Interviewer: The target is a HIT family protein from Erysipelotrichaceae: MDCIFCEIANGNIPGKTIYENDEVRVILDINPVSYGHALVLPKTHCDSLLECSEKTRNAVFEAAQKVGRHMEDVLGCDGINVLTNIREGAGQTVNHFHVHLIPRYTKKQKPDQLILEFGENDPMDLDQIASELIIKD

The starting antibody Fv is: VH: EVQLQQSGPELEKPGASVKISCMASGYTSDLFFINWVKQSNGKSLEWIGNILFEVGFTRYNQKFKDKATLTVDKSSSTAYMQLKSLTSEDSAVYYCARSEFWFYFLGELDYWGQGTSVTVSS VL: DIVMTQSPATLSVTPGDRVSLSCRASQSISNVLHWYQQKSHESPRLLIKYASKSVIPSRFSGSGSGSDFTLSINSVEPEDVGVYYCQNAYSSPSTFGSGTKLEIK

Predicted starting complex, target first:
């Protein structure tokens, strides 16, 4: 199936590459929410974090760590959000696993428009939820 | 300023094929999509698909995958849509429309061609 | 496919009226909703992008997010006669509403 992030990761569609190895390509987001907002794209297709192989997952997060350290050194950001959306309900509109690196600038020394909001819920029964979700290995 | 000029009206018989052109001019970056839209009965709008002008990457509405073929000739700055196996249901006005290249979304249609009328007679 | 429902189908108004056109998506599309105007015998023209960003400073404004969207015209003029379409551009396939025809009484 045609996948735009496959084509970008493999160099068939142009992107602003800041790091590349055999397993991943890291590009600047063309719709950045902050100065230096980047995407870590595996070259091997998988739909999301939940479908990717151990090799792909490790390569993606190894690149994310390397690039994140570089961002701190070069951009002087005050922090980095590392974000990946799984499924349309969480905002994934491209079905190709990708990780956002979003540098943060709390003194507004560079553009930063990421807004994270958490609403409130009625109290939840955490004992019941834990019993439902406990993983037995 | 970006302009899209489409080919003229088509009158065809059932079973024939037709190829509609959309010539783009006035752009400074060739990293954009040409989208194709069908307008039936002067009202109903349906997105057929789009094509990335620089490299020919295509997306199709599944409804039109076996009906339409999108191509681009970058040397003439022209995008094409071929409709095959025409029936009376293909009689419509077809528009090309530009959207900027975005990763996540399909983009707004900021420039439109003048439309191409296709009439399939019985 | 995401279904876009527009209402009313036809809106008959007097010049100077303030009017609102409704567009509803069958599921959330965030703010990735665009509005177009099509006058008789013309191509559609982009009016509003991303639910609320006006393309040309004008009497048209847009609002909404998620699944419910509104296009407002604060003082209708005779030249506003035409059909108004909303577009889901959130995901493939892109889909349009059936349109609202604006006409003068």
């Amino acid at each position: 199936m045609d996948c735009i992030f496959c084509e970008i990761a493999n160099g068939n569609i142009p992107g602003k590459t800041i790091y590349e190895n055999d397993e991943v390509r890291v590009i600047l987001d063309i719709n950045p929410v902050s100065y230096g907002h980047a995407l870590v794209l595996p070259k091997t297709h998988c739909d999301s974090l939940l479908e990717c192989s151990e090799k792909t997952r490790n390569a993606v997060f190894e690149a994310a760590q390397k690039v994140g350290r570089h961002m701190e050194d070069v951009l002087g950001c005050d922090g980095i959000n590392v974000l990946t959306n799984i499924r349309e309900g969480a905002g994934q509109t491209v079905n190709h696993f990708h990780v956002h690196l979003i540098p943060r600038y709390t003194k507004k020394q560079k553009p930063d428009q990421l807004i994270l909001e958490f609403g409130e819920n009625d109290p939840m029964d955490l004992d019941q939820i834990a019993s439902e979700l406990i993983i037995k290995d | 300023e970006v302009q899209l000029q489409q080919s003229g009206p088509e009158l065809e018989k059932p079973g024939a094929s037709v190829k509609i052109s959309c010539m783009a001019s006035g752009y400074t970056s060739d990293l954009f999509f040409i989208n194709w839209v069908k307008q039936s009965n002067g009202k109903s709008l349906e997105w057929i698909g789009n094509i990335l002008f620089e490299v020919g990457f295509t997306r199709y509405n599944q409804k039109f995958k076996d009906k339409a073929t999108l191509t681009v000739d970058k040397s003439s700055s022209t995008a094409y849509m071929q409709l095959k196996s025409l029936t009376s249901e293909d009689s419509a006005v077809y528009y090309c429309a530009r959207s900027e290249f975005w990763f996540y979304f399909l983009g707004e249609l900021d420039y439109w061609g003048q439309g191409t009328s296709v009439t399939v007679s019985s | 496919d995401i279904v876009m429902t527009q209402s009313p189908a036809t809106l008959s108004v007097t010049p100077g009226d303030r009017v609102s056109l409704s567009c509803r998506a069958s599921q959330s599309i965030s703010n990735v909703l665009h509005w177009y105007q099509q006058k008789s015998h013309e191509s559609p023209r982009l009016l509003i992008k991303y639910a609320s960003k006006s393309v040309i400073p004008s009497r048209f404004s847009g609002s909404g997010s998620g699944s419910d969207f509104t296009l407002s015209i604060n003082s209708v003029e005779p030249e506003d006669v035409g059909v108004y379409y909303c577009q889901n551009a959130y995901s493939s396939p892109s889909t349009f509403g059936s349109g609202t025809k604006l006409e003068i009484k």

All structures and binding effects here are computational predictions, with no experimental measurement behind them.

Numbering each chain sequentially, the first trial is VH F103→Y/Y104→H, in CDR-H3. What happens?

Designer: The pair is predicted to bind more tightly and becomes the working design. Y103 keeps the phenylalanine's largely hydrophobic surroundings: target F5, I8, I27, D29, I30 and L39. H104 preserves hydrogen bonds to target D29 and, through the backbone, T93, but rests against L39 instead of D29 and H100. This trial alone cannot divide the credit.

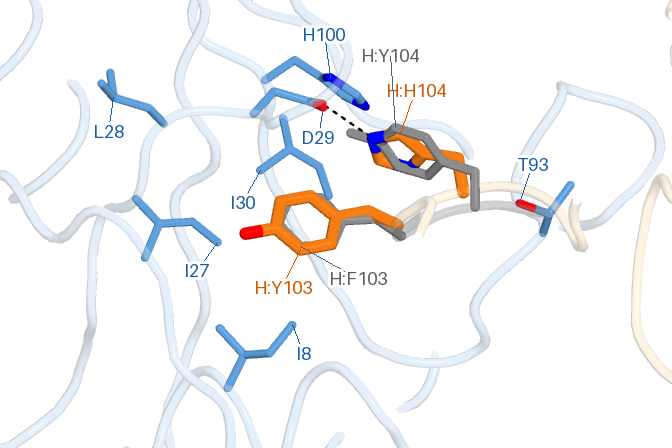
VH F103→Y/Y104→H near target I27, D29 and T93, with old side chains gray, new ones orange and target residues blue. The close-ups each come from a single predicted structure, whose polar contacts are dashed; a bond that most other predictions lack is treated as absent in the text.

Interviewer: What about VH H104→Q?

Designer: Computed binding goes down, so histidine stays. Glutamine retains the backbone bond to target T93 but loses the D29 hydrogen bond and the L39 contact. A rigid ring may hold its polar groups in place better than a flexible amide.

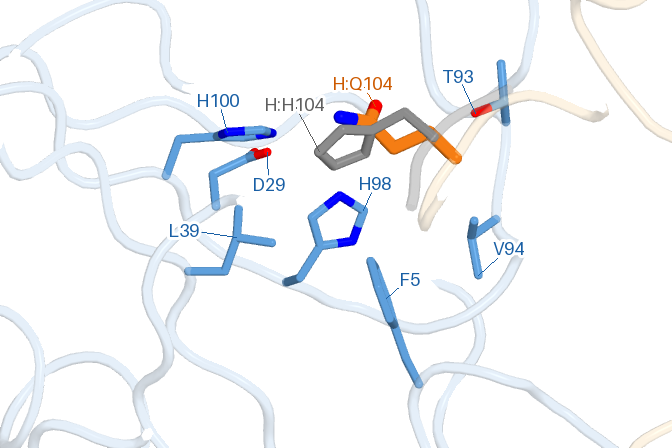
VH H104→Q with target D29, L39 and T93.

Interviewer: And VH F57→L/R59→F, in CDR-H2?

Designer: That variant is predicted to bind more weakly and is dropped. F57 spreads across target D2, C3, I4, E7 and I13, whereas leucine reaches only E7. F59 meets D2 and I4, where arginine just grazed I4, but this apparently fails to compensate.

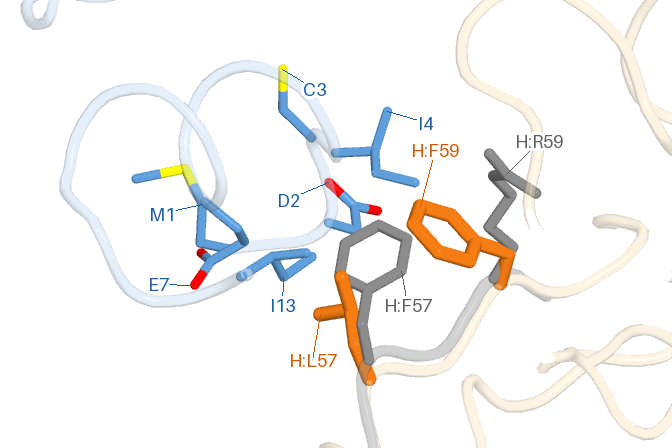
VH F57→L/R59→F with target D2, I4, E7 and I13.

Interviewer: What does VL Y90→K do in CDR-L3?

Designer: It lowers computed binding, so tyrosine remains. Both residues touch target T93, but lysine loses the hydrogen bond to the backbone of target E88. Despite its positive charge, it forms no salt bridge with that glutamate.

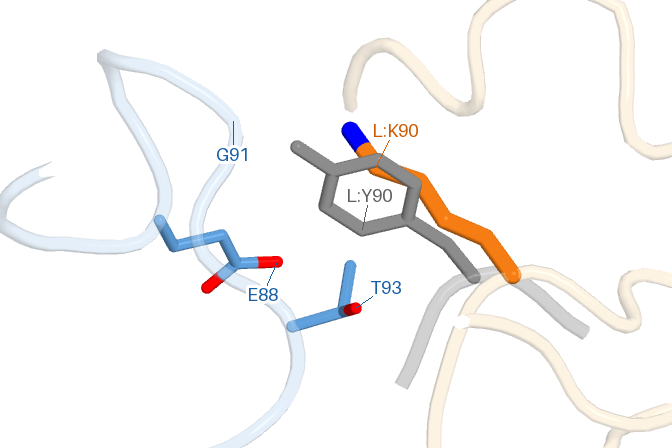
VL Y90→K with target E88, G91 and T93.

Interviewer: Suppose VH Y103→F restores the original residue.

Designer: Predicted binding weakens, so Y103 stays. With H104 held constant, this shows that the tyrosine itself contributes. Both rings touch the same target residues, so the contacts leave the hydroxyl's advantage unexplained.

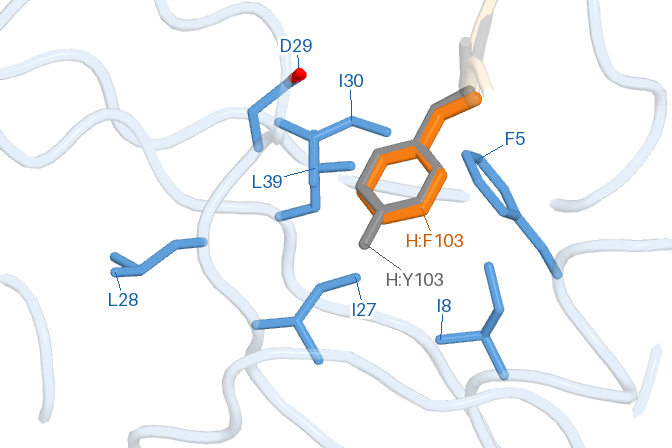
VH Y103→F with target F5, I8, I27 and L39.

Interviewer: How does VH Y103→L fare?

Designer: It is predicted to bind more weakly and is set aside. Leucine holds on to target F5, D29 and I30 and adds a backbone hydrogen bond to N31, but misses I8, I27 and L39. It is probably too short to fill the pocket.

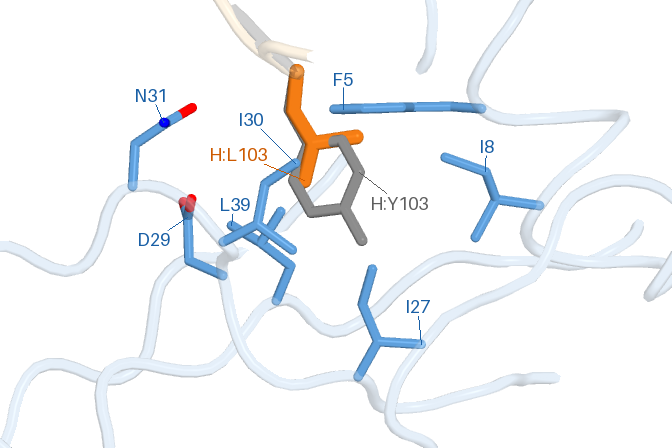
VH Y103→L with target I8, I27, N31 and L39.

Interviewer: What comes of VH F57→I?

Designer: Computed binding drops, and phenylalanine is kept. Isoleucine touches target D2, I4 and E7 but loses C3 and I13. Elsewhere, VH F33 picks up target I4, while VL Q27 loses its hydrogen bond to target E88. A broad ring seems to cover this patch better than a branched chain.

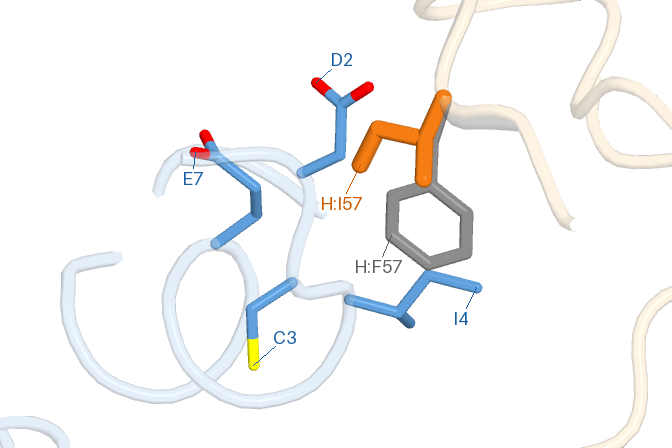
VH F57→I with target D2, C3, I4 and E7, the old binder laid onto the new pose.

Interviewer: And VH R59→L?

Designer: Predicted binding is essentially unchanged, and the working design keeps arginine. It only brushes target I4, and leucine makes no lasting contact, so little seems to be at stake.

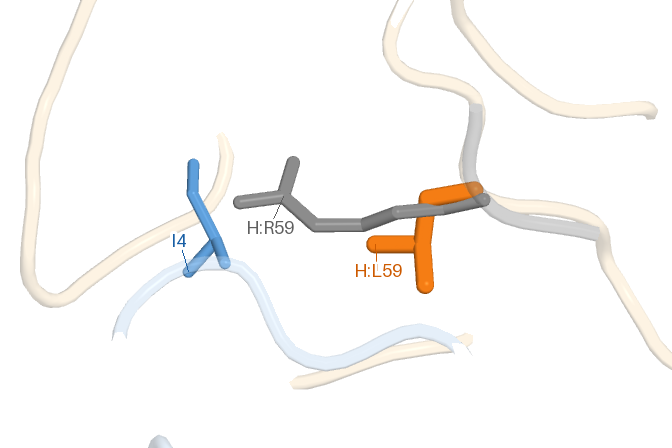
VH R59→L beside target I4.

Interviewer: What about VH T58→S/Y103→A?

Designer: Computed binding falls sharply, and the pair is discarded. The complex cannot be modelled reliably, so the new contacts are unknown. T58 hardly reaches target D2, while Y103 fills the hydrophobic pocket. Removing the ring is the likelier cause, though the two mutations are not separated.

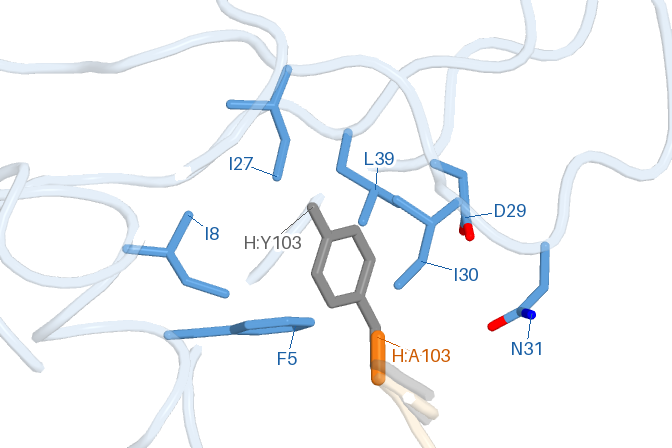
VH Y103→A with target F5, I8, I27 and I30, the variant laid onto the earlier design's pose.

Interviewer: How about VH Y103→M?

Designer: Methionine is predicted to bind more weakly, leaving tyrosine in place. It reaches target F5, I27 and I30 but gives up I8, D29 and L39. A slim, flexible chain apparently cannot replace the ring's flat surface.

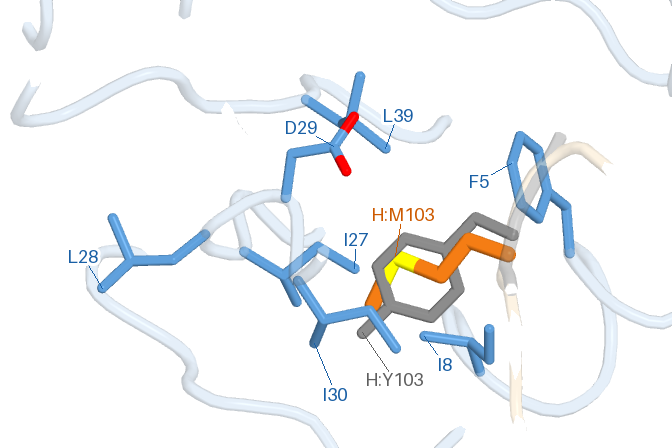
VH Y103→M with target F5, I8, I27 and L39.

Interviewer: Next door in CDR-H3, what does VH W102→D do?

Designer: Computed binding goes up, and D102 joins the working design. Tryptophan merely leans on target N31, whereas aspartate hydrogen-bonds to it. VH E54 also gains contact with target P14. The aspartate sits near the similarly charged target D29, but the gains seem to outweigh any repulsion.

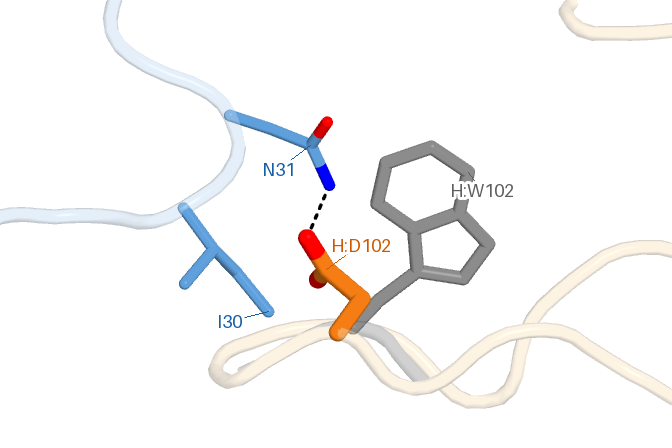
VH W102→D with target I30 and N31.

Interviewer: And VH Y103→W on that background?

Designer: It is predicted to bind more weakly, so tyrosine stays. Tryptophan keeps the pocket contacts and adds target I4, VH L31 meets target P14, and VH D102 moves clear of target D29. However, VH H104 loses both target L39 and its backbone bond to T93. The bulkier ring may disturb its neighbor.

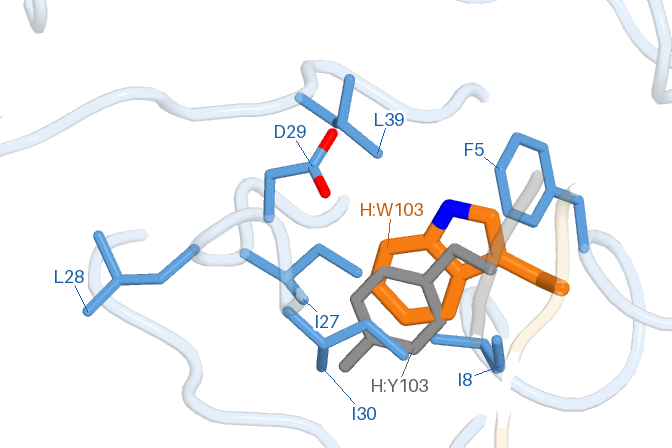
VH Y103→W with target F5, I8, I27 and L39.

Interviewer: What happens with VH R59→T?

Designer: Computed binding holds about level, and the mutation is not adopted. Like leucine, threonine has no stable target contact, which suggests that arginine's glancing touch on target I4 matters little.

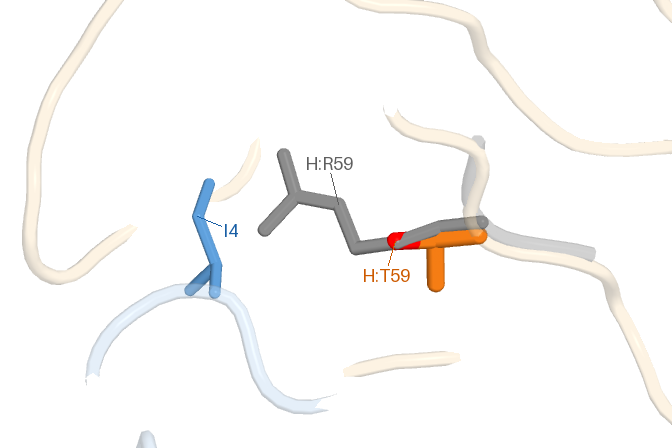
VH R59→T beside target I4.

Interviewer: What about VH F101→L, in CDR-H3?

Designer: The variant is predicted to bind more tightly and becomes the working design. Leucine keeps target I30 while giving up I4 and I13, so extra packing does not explain it. VH D102 is no longer close to target D29, however. The smaller side chain may let the loop ease that repulsion.

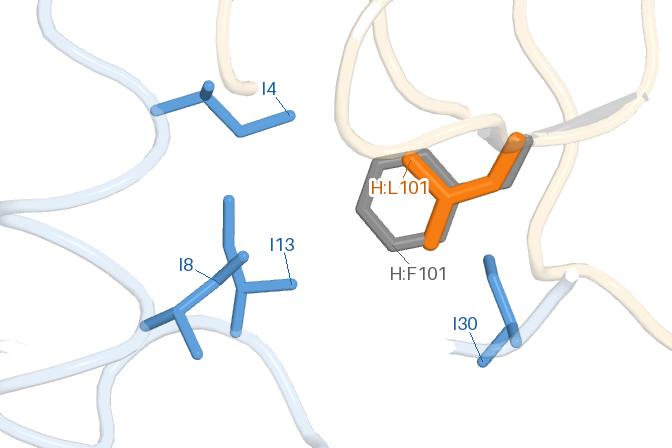
VH F101→L with target I4, I13 and I30.

Interviewer: In CDR-H1, how does VH L31→I fare?

Designer: Predicted binding barely moves, and leucine is retained. Isoleucine loses steady contact with target P14, so that contact appears to contribute little.

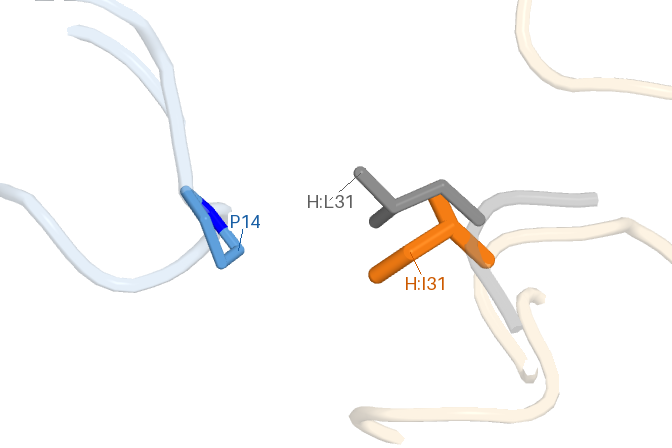
VH L31→I beside target P14.

Interviewer: And VH L31→F?

Designer: Computed binding is again about the same, so L31 remains. Phenylalanine lies against target P14 as leucine does, and its larger surface finds no additional partner.

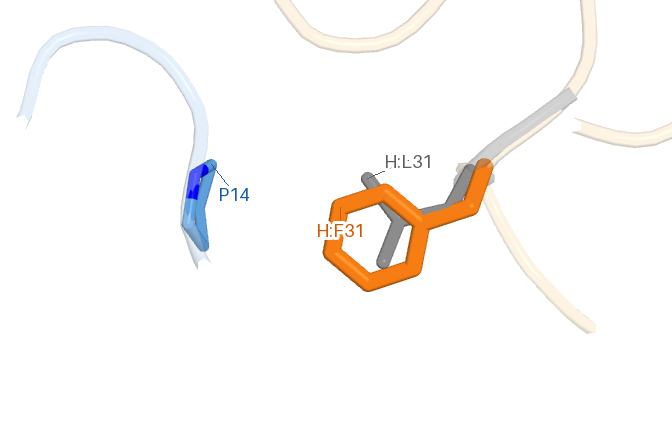
VH L31→F beside target P14.

Interviewer: What does VH Y103→R do?

Designer: It is predicted to bind far more weakly and is rejected. Arginine forms a salt bridge with target D29 and hydrogen bonds with N31, but abandons F5, I8, I27 and I30, and the binder shifts. VH F105 gains target I4 and F5, and VH H104 gains a hydrogen bond to T93. Meanwhile, H104 loses target D29 and L39, and VH D102 loses its bond to N31. The new polar contacts seem a poor trade for the filled pocket and the bonds around it.

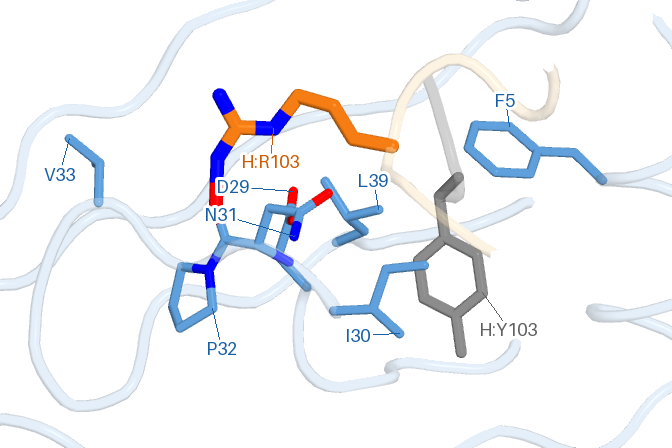
VH Y103→R with target F5, D29, I30 and N31.

Interviewer: Which design comes out best overall?

Designer: The one carrying VH F101→L/W102→D/F103→Y/Y104→H, all in CDR-H3. It is predicted to bind far more tightly than the start, with a confidently modelled interface.

Its sequence is: VH: EVQLQQSGPELEKPGASVKISCMASGYTSDLFFINWVKQSNGKSLEWIGNILFEVGFTRYNQKFKDKATLTVDKSSSTAYMQLKSLTSEDSAVYYCARSELDYHFLGELDYWGQGTSVTVSS VL: DIVMTQSPATLSVTPGDRVSLSCRASQSISNVLHWYQQKSHESPRLLIKYASKSVIPSRFSGSGSGSDFTLSINSVEPEDVGVYYCQNAYSSPSTFGSGTKLEIK

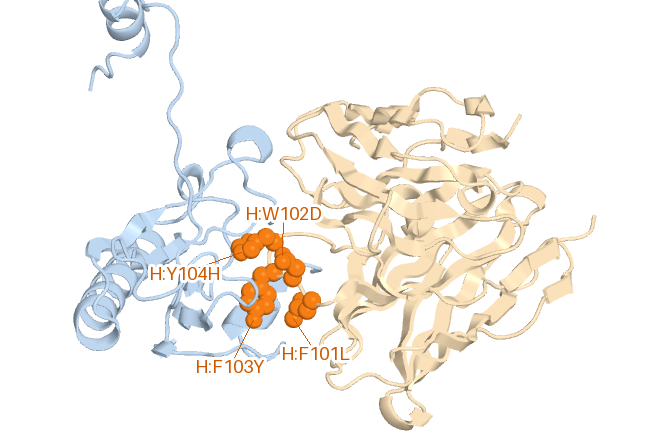
The final complex, with the target pale blue, the binder pale orange and side chains that differ from the start as orange spheres.

Interviewer: So what does this target want from a binder?

Designer: The predictions favor tyrosine at VH 103, filling the pocket around target F5, I8, I27 and I30. Beside it, they favor histidine at VH 104 for target D29, L39 and T93, aspartate at VH 102 to bond with N31, and leucine over phenylalanine at VH 101 against I30.

Outside that loop, they favor phenylalanine at VH 57 across the target's N-terminal patch, and tyrosine at VL 90 by target E88 and T93. VL Q27 and S91 also hydrogen-bond to E88 in the final model. VH 31 and 59 tolerate the single mutations tried, without predicted gain.

The changes to avoid are aliphatic, charged or oversized replacements at VH 103, aliphatic ones at VH 57, glutamine at VH 104 and lysine at VL 90. An added contact is no guarantee of tighter predicted binding, especially when neighboring residues lose their hydrogen bonds.